Substitutions in a helical minibinder against cold shock-like protein CspJ

Target, the bacterial cold shock-like protein CspJ: MTTKITGLVKWFNPEKGFGFITPKDGSKDVFVHFSAIQSNEFRTLNENQEVEFSVEQGPKGPSAVNVVAL

Starting design, a 91-residue minibinder: SMREELADELIELVGEYAIEAGAKKEELKIIGKAVTNVIDYASGSQLRSIKEVIGKIKDPDLVLKMMKEFAEAKSSKDIERVAKKYQKLAQ

In silico complex, binder last:
């Protein structure tokens, strides 16, 4: 069962397609790649944008997945 | 493309080490600038080489220090100089 977390986009570089999210639950900042953004358009985020997401644990470490702008 | 895949892989690797090092918000911004400089200035072969160096270092604090030097880079020559410095440190 994947737990959904909310957070604020700390910073996002739309040209390189990556950034960081600060979770509201107080956990460490989480990396986000543009491919994880659920969007039909540009797959970008804005600084201070509220998002809902899950954290995927894999061989490369934790990253945000299923990122939805709220 | 192969270059975009290398850039994506580098971004994820650096992000993992930044989190592992406990990088603060200001350090994350510096890392973002560092990654941008590397992607903008490095050739595909340089990207592959840098990714290999990071993988050999394995010390999150040392990776963070390397990224801070990349953030100051202004040319591909700077990228090469920093990469060679840390390649020797990785041995």
């Amino acid at each position: 069962m994947t737990t959904k977390i909310t957070g604020l986009v700390k910073w996002f570089n739309p040209e390189k397609g990556f950034g960081f999210i600060t979770p509201k639950d107080g956990s460490k900042d989480v990396f986000v790649h543009f491919s994880a953004i659920q969007s039909n358009e540009f797959r970008t985020l804005n600084e201070n944008q509220e998002v809902e997401f899950s954290v995927e644990q894999g061989p490369k470490g934790p990253s945000a997945v299923n990122v939805v702008a709220l | 493309s192969m270059r975009e895949e290398l850039a994506d892989e580098l971004i994820e690797l650096v992000g993992e080490y930044a989190i592992e090092a406990g990088a603060k918000k200001e350090e994350l911004k510096i890392i973002g600038k560092a990654v941008t400089n590397v992607i903008d200035y490095a050739s595909g072969s340089q990207l592959r080489s840098i990714k290999e160096v990071i993988g050999k270092i394995k010390d999150p604090d040392l990776v963070l220090k390397m990224m801070k030097e990349f953030a100051e880079a202004k040319s591909s020559k700077d990228i090469e100089r920093v990469a060679k410095k840390y390649q020797k440190l990785a041995q």

The site on CspJ was a face of strands bearing the aromatic residues W11, F18, F20, F31 and H33. Around them lay the target's charged K10, K16, D29 and E47, and a loop from G58 to G61 leading into P62. All structures and binding outcomes described here were computed predictions, not measurements. Every substitution was made in the binder, and residues of CspJ are marked as the target's.

Round 1 applied L28->M + I39->W to helix 2 of the starting design, which could not be placed reliably on the target and so had no contacts to read. The pair was computed to be unfavorable. The variant's placement was also uncertain, leaving no structural explanation, and the starting design remained the current lead.

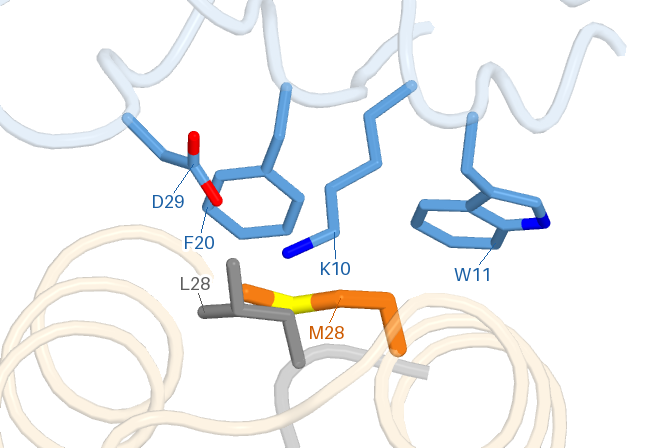
L28->M is shown with target K10, W11, F20 and D29, with the old side chain gray, the new one orange and target residues blue. Each close-up shows one of several predicted models, with close polar atoms joined by dashes; the text follows the consensus of the predictions, so the two can differ.

Round 2 tried E16->F in helix 1, where the glutamate's contacts were likewise unknown. The substitution was predicted to stabilize the complex and was carried forward. The binder now took a defined position, with F16 against target K60 and G61. Glycine leaves a loop's backbone exposed, and an uncharged side chain probably lay against it more easily than a strongly hydrated carboxylate.

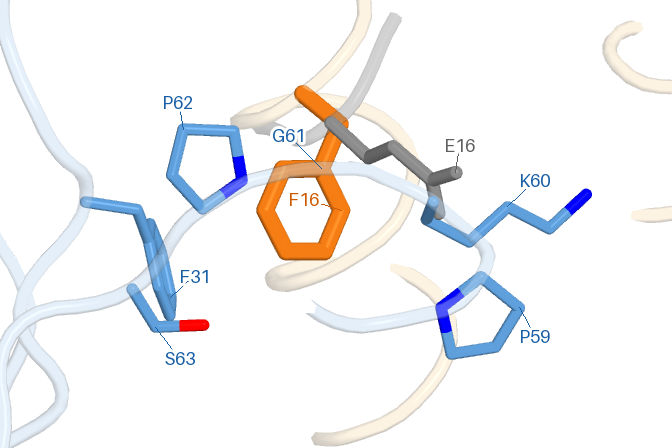
E16->F is shown with target F31 and P59 through S63.

In round 3, A34->G removed a helix 2 methyl group that had no consistent contact with the target. The prediction was essentially unchanged, and alanine stayed. Glycine found no partner either, and although binder D40 came near the similarly charged target E15, this carried no evident cost.

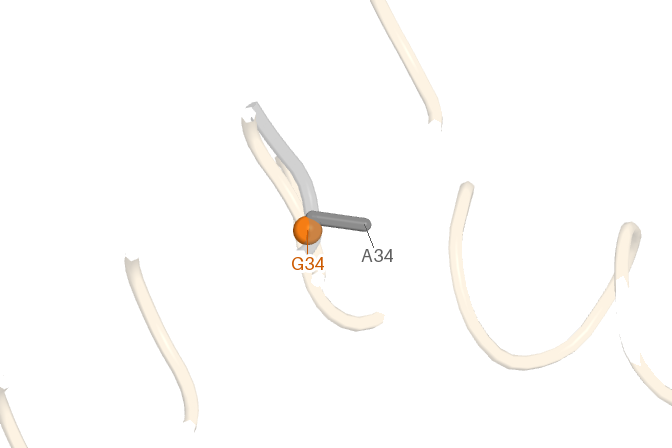
A34->G is shown, with no target residue close enough to draw.

Round 4 made S49->A in helix 3, at a serine that did not engage the target. The computed effect was neutral, and the change was not kept. Alanine also stayed out of the interface, which probably explains why the hydroxyl was dispensable.

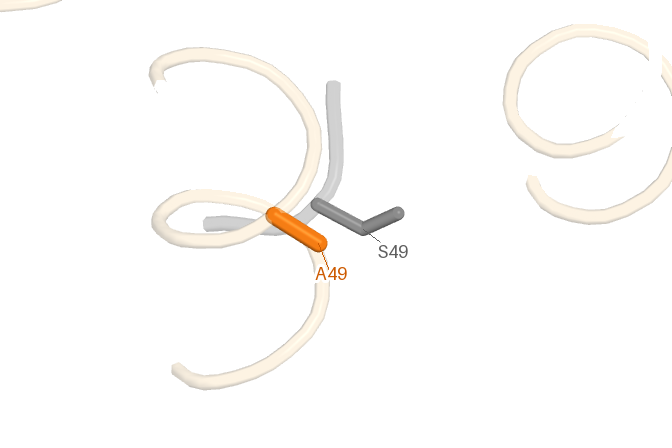
S49->A appears without target residues, none being near enough.

Round 5 introduced I11->W in helix 1, where isoleucine rested against target F18 and F31. A large predicted loss followed, and the binder no longer had a dependable placement. Tryptophan can pair well with aromatic rings, but its indole was probably too bulky for the space between this helix and the target's strands.

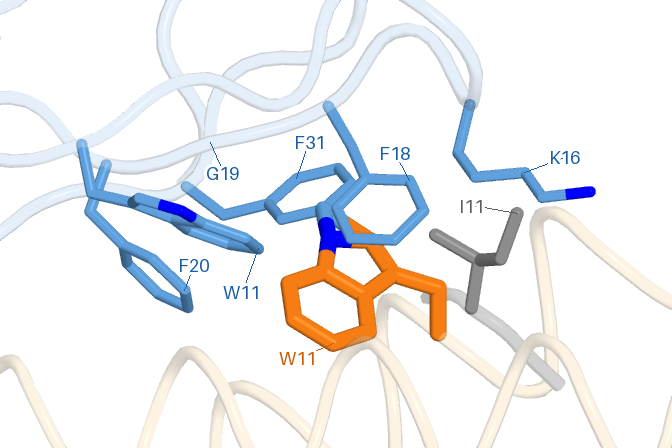
I11->W is shown among target W11, F18, F20 and F31.

Round 6 tested L28->E, replacing a leucine that touched target K10 and F20. This was predicted to destabilize the complex, and the new contacts could not be resolved. Although glutamate might have paired with the lysine, putting a charge against the phenylalanine ring in place of a hydrophobic group likely cost more.

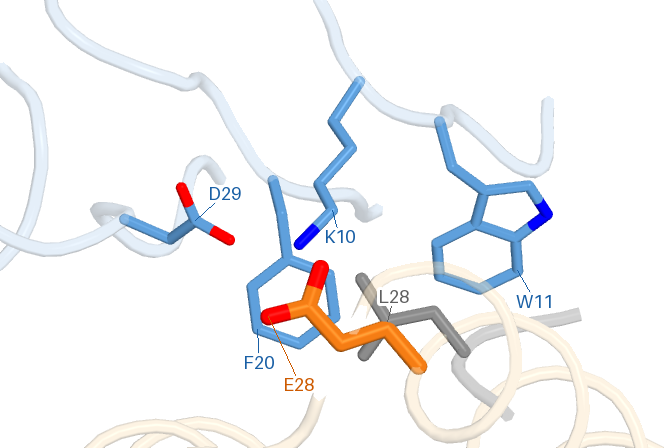
L28->E is shown beside target K10, W11, F20 and D29.

Round 7 combined D8->P + I11->V. The aspartate grazed target H33, while the isoleucine met target F18 and F31. Together the substitutions were computed to be unfavorable, and the binding geometry became uncertain. Proline may have disturbed helix 1 by removing a backbone hydrogen bond donor, and valine may have fallen short of the rings, but their effects could not be separated.

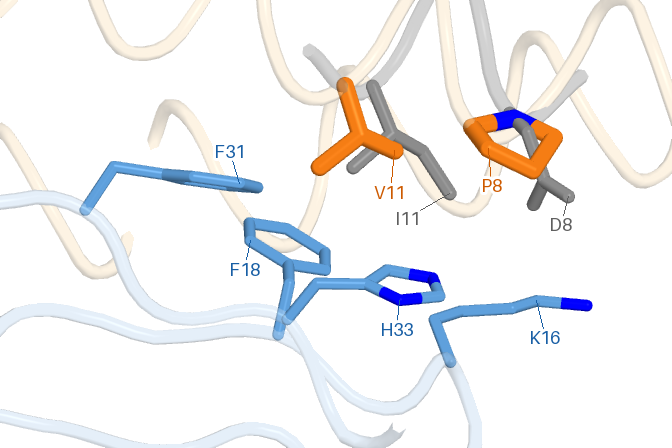
D8->P + I11->V is shown with target K16, F18, F31 and H33.

Round 8 paired I19->M + I39->A. Binder I19 lay against target F20, V30 and F31, whereas I39 only brushed target K16. The result was a large predicted loss, with no trustworthy arrangement of the two proteins. The fuller contact at position 19 makes it the likelier source, though neither substitution was tested alone.

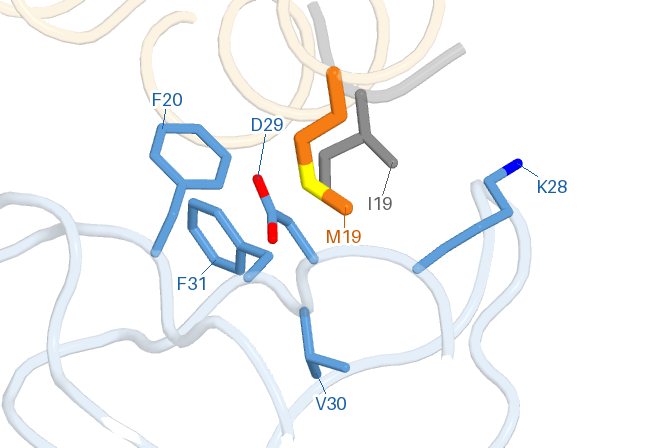
I19->M is shown with target F20, K28, D29, V30 and F31.

In round 9, L28->Y changed the leucine next to target K10 and F20. It was predicted to stabilize the complex greatly, and this variant became the current lead. Tyrosine kept both neighbors, reached target W11 and D29, and hydrogen bonded to that aspartate. Its ring plausibly suited the aromatic patch while its hydroxyl served the polar edge, outweighing a lost hydrogen bond between the binder's A23 backbone and target K10.

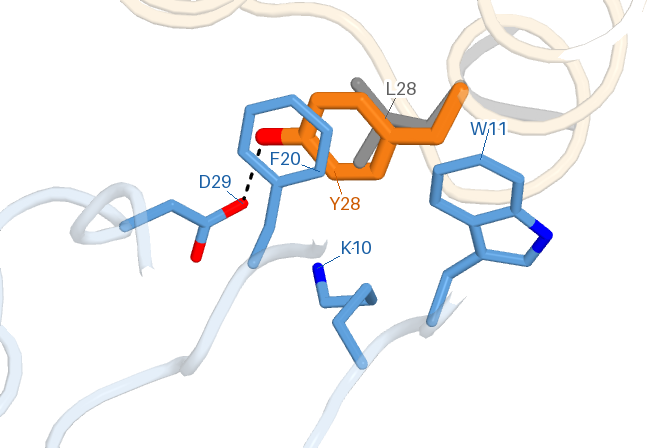
L28->Y is shown among target K10, W11, F20 and D29.

Round 10 made Y28->V, exchanging the tyrosine that spanned target K10, W11, F20 and D29. The change was computed to be strongly unfavorable, and the binder lost its defined position. Short, branched valine presumably could neither cover the aromatic surface nor replace the hydrogen bond, suggesting that hydrophobicity alone was insufficient here.

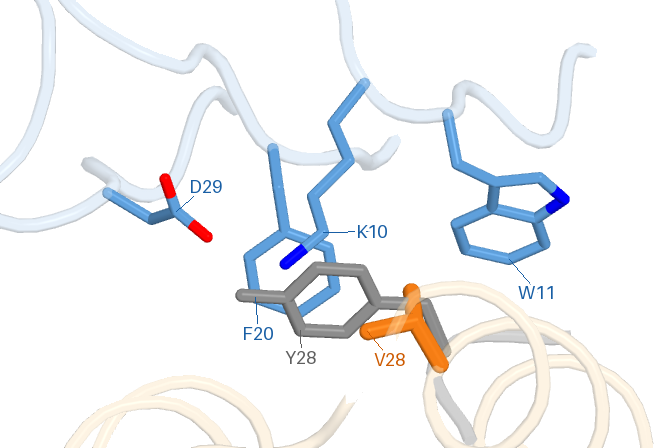
Y28->V is shown with target K10, W11, F20 and D29.

Round 11 tried D61->N in helix 4, at an aspartate with no lasting target contact. Predicted stability stayed about level, so the current lead was retained. Asparagine was equally uninvolved, and the charge at this position apparently mattered little.

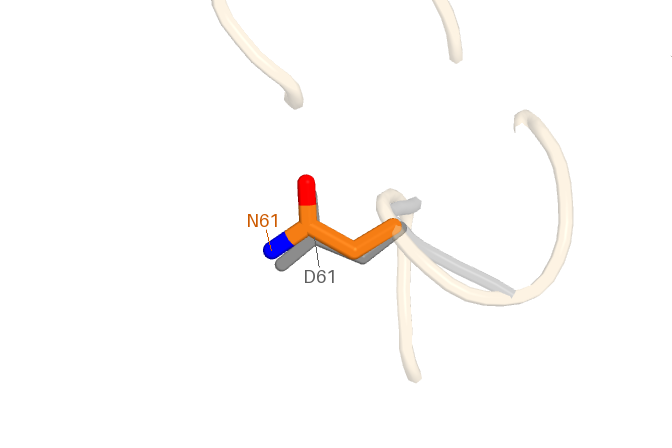
D61->N is shown, with the target too distant to be drawn.

Round 12 introduced K25->Q in helix 2. The lysine lay alongside target K10 and formed a salt bridge with target E47. The substitution brought a predicted loss. Glutamine still touched target K10 and hydrogen bonded both to its backbone and to target E47, but these neutral bonds seemingly did not make up for the pairing of opposite charges.

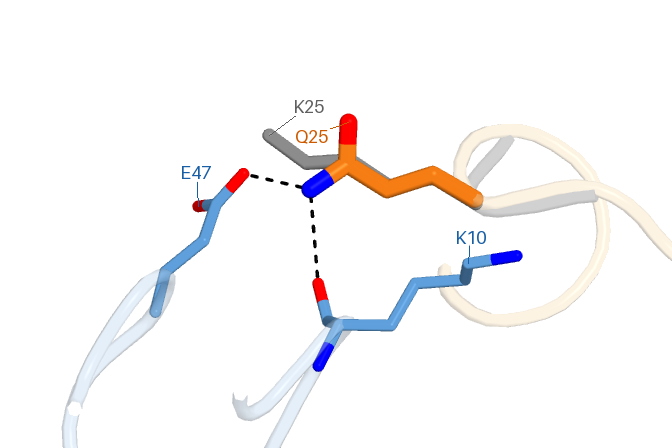
K25->Q is shown beside target K10 and E47.

Round 13 joined I11->E + K25->V, altering the isoleucine on target F18 and F31 and the lysine by target K10 and E47. The pair was predicted to destabilize the complex severely. Binder E11 retained only target F18, V25 retained only target K10, and a salt bridge from binder D40 to target K16 disappeared too. Placing a charge on the aromatic face and removing one from the rim could both have contributed.

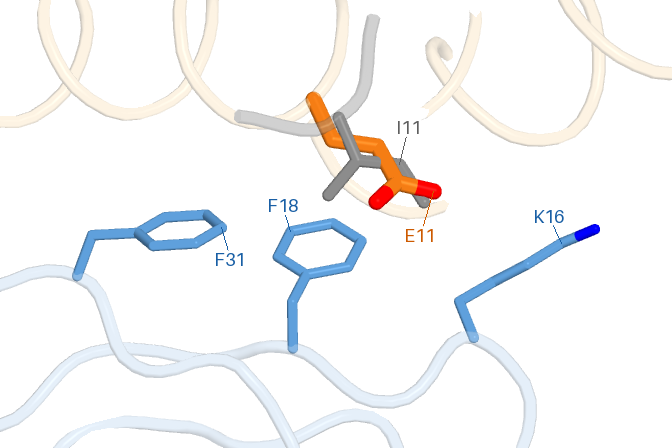
I11->E is shown with target K16, F18 and F31.

Round 14 tested I19->M + K25->R. The isoleucine contacted target F20, D29, V30 and F31, and the lysine bridged to target E47. This combination was computed to be highly unfavorable. Yet methionine kept the same neighbors, and arginine kept the salt bridge while trading packing against target K10 for a hydrogen bond to its backbone. The contacts do not explain so large a loss. Both variants containing M19 fared badly, which casts suspicion on it without isolating it.

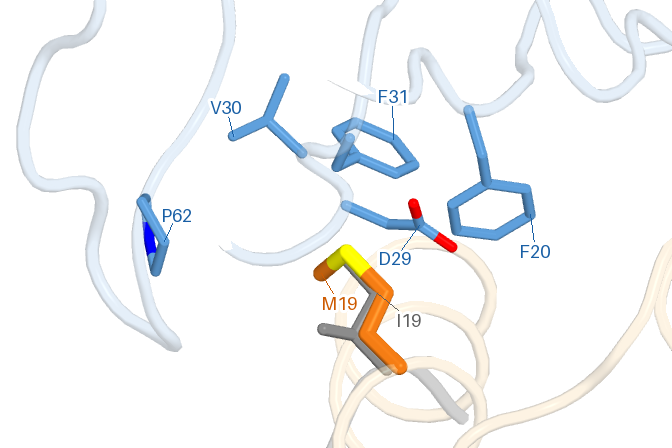
I19->M is shown among target F20, D29, V30, F31 and P62.

In round 15, K29->V replaced a helix 2 lysine that leaned on target W11. Neither a gain nor a loss was predicted, and lysine stayed. Valine touched the same ring, suggesting that this contact relied on the side chain's carbon atoms more than its charge.

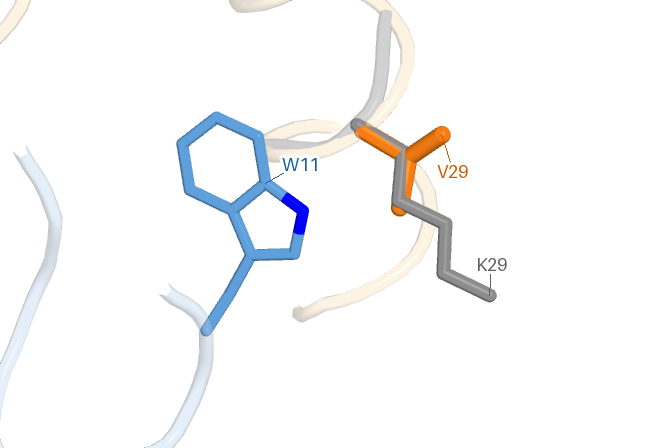
K29->V is shown next to target W11.

Round 16 made G15->A + F16->N in helix 1. The glycine only skimmed target F20 and F31, while the phenylalanine covered target F31, K60, G61 and P62. The pair gave a predicted gain and entered the current lead. Alanine now sat against target F20 and F31. Asparagine touched target G61 and hydrogen bonded to the backbone of target K60 and P62, and binder E12 gained a hydrogen bond to the target K60 backbone. The added methyl may have filled a gap and steadied the helix while the amide matched the loop's exposed peptide groups, but neither can be credited alone.

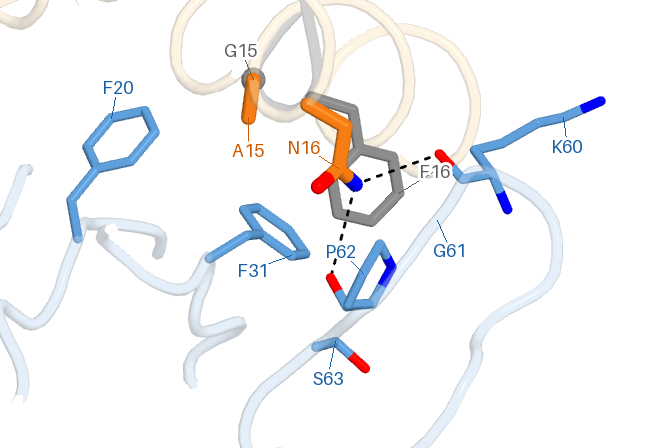
G15->A + F16->N is shown with target F20, F31 and K60 through S63.

Round 17 combined K25->Y + Y28->N. The lysine paired with target E47, and the original tyrosine met target K10, W11 and F20 while bonding to target D29. A large loss was predicted, and the binder could no longer be positioned with confidence. Giving up the salt bridge and the ring at position 28 together probably left this end of helix 2 poorly anchored.

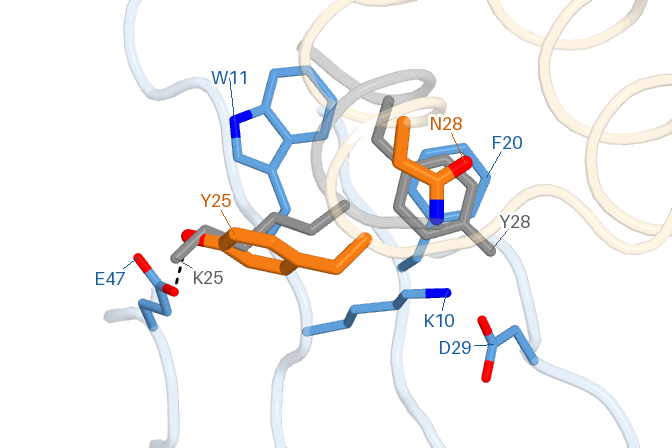
K25->Y + Y28->N is shown with target K10, W11, F20, D29 and E47.

Round 18 tried I11->L, swapping the isoleucine on target F18 and F31 for its isomer. The substitution was predicted to destabilize the complex sharply. Leucine still touched both rings, but binder E12 lost its hydrogen bond to the target K60 backbone, and binder V35 lost contact with target F18. Moving the side chain's branch point may have shifted how both helices sat, so a chemically conservative change need not preserve the fit.

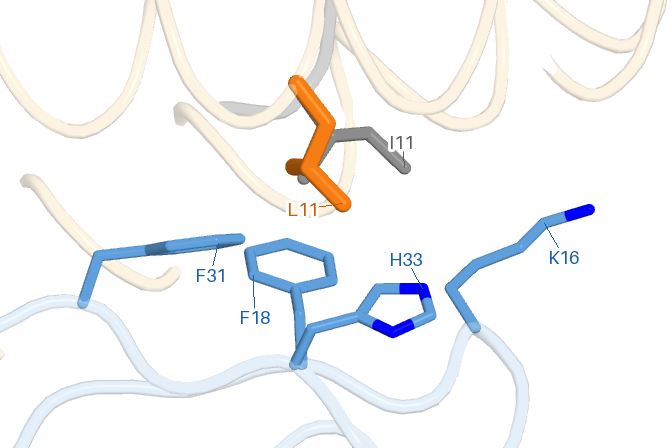
I11->L is shown among target K16, F18, F31 and H33.

Round 19 introduced L13->E at a helix 1 leucine touching target K60. The computed outcome was about the same, and leucine was kept. Glutamate lay against that lysine without forming a salt bridge, so it apparently offered nothing that leucine had not.

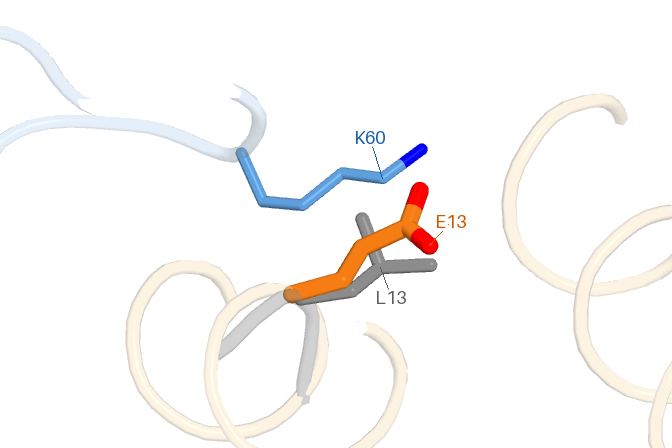
L13->E is shown beside target K60.

The best design overall came from round 16. It carried G15->A + E16->N + L28->Y relative to the start, a large predicted gain, and its interface was modelled with confidence.

Final design: SMREELADELIELVANYAIEAGAKKEEYKIIGKAVTNVIDYASGSQLRSIKEVIGKIKDPDLVLKMMKEFAEAKSSKDIERVAKKYQKLAQ

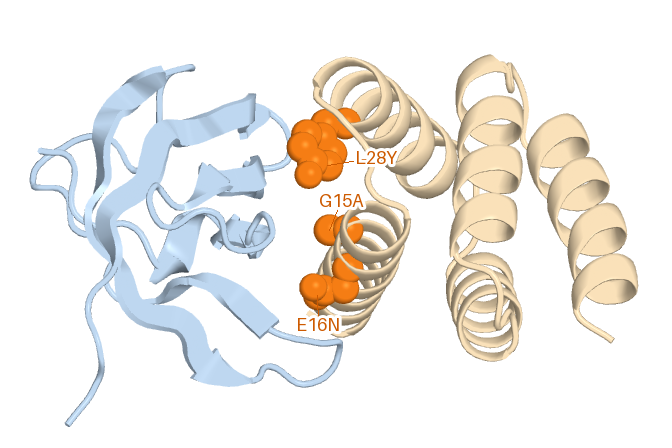
The whole final complex is shown with the target pale blue, the binder pale orange and side chains that differ from the start as orange spheres.

Taken together, the predictions favored a binder that covered the target's aromatic face with closely fitted hydrophobic side chains. On helix 1, that meant isoleucine at position 11 against target F18 and F31, alanine at 15 against target F20 and F31, and probably isoleucine at 19. On helix 2, V35 added contact with target F18, and position 28 did best with tyrosine, whose ring met target W11 and F20 and whose hydroxyl could bond to target D29.

Around that core, the predictions favored matched polar partners: lysine at 25 for target E47, and asparagine at 16, tested only alongside A15, for the backbone of target K60 and P62. Binder D8, E12 and D40 made further modelled links to target H33, K60 and K16, respectively, though their individual worth was not established.

The predictions argued against changing the size or branching at position 11, putting a small or acidic residue at 28, or neutralizing 25. Less certainly, they disfavored a charge at 11, methionine at 19 and proline at 8. The substitutions tried at peripheral positions 13 and 29, and away from the interface at 34, 49 and 61, left predicted binding about where it was.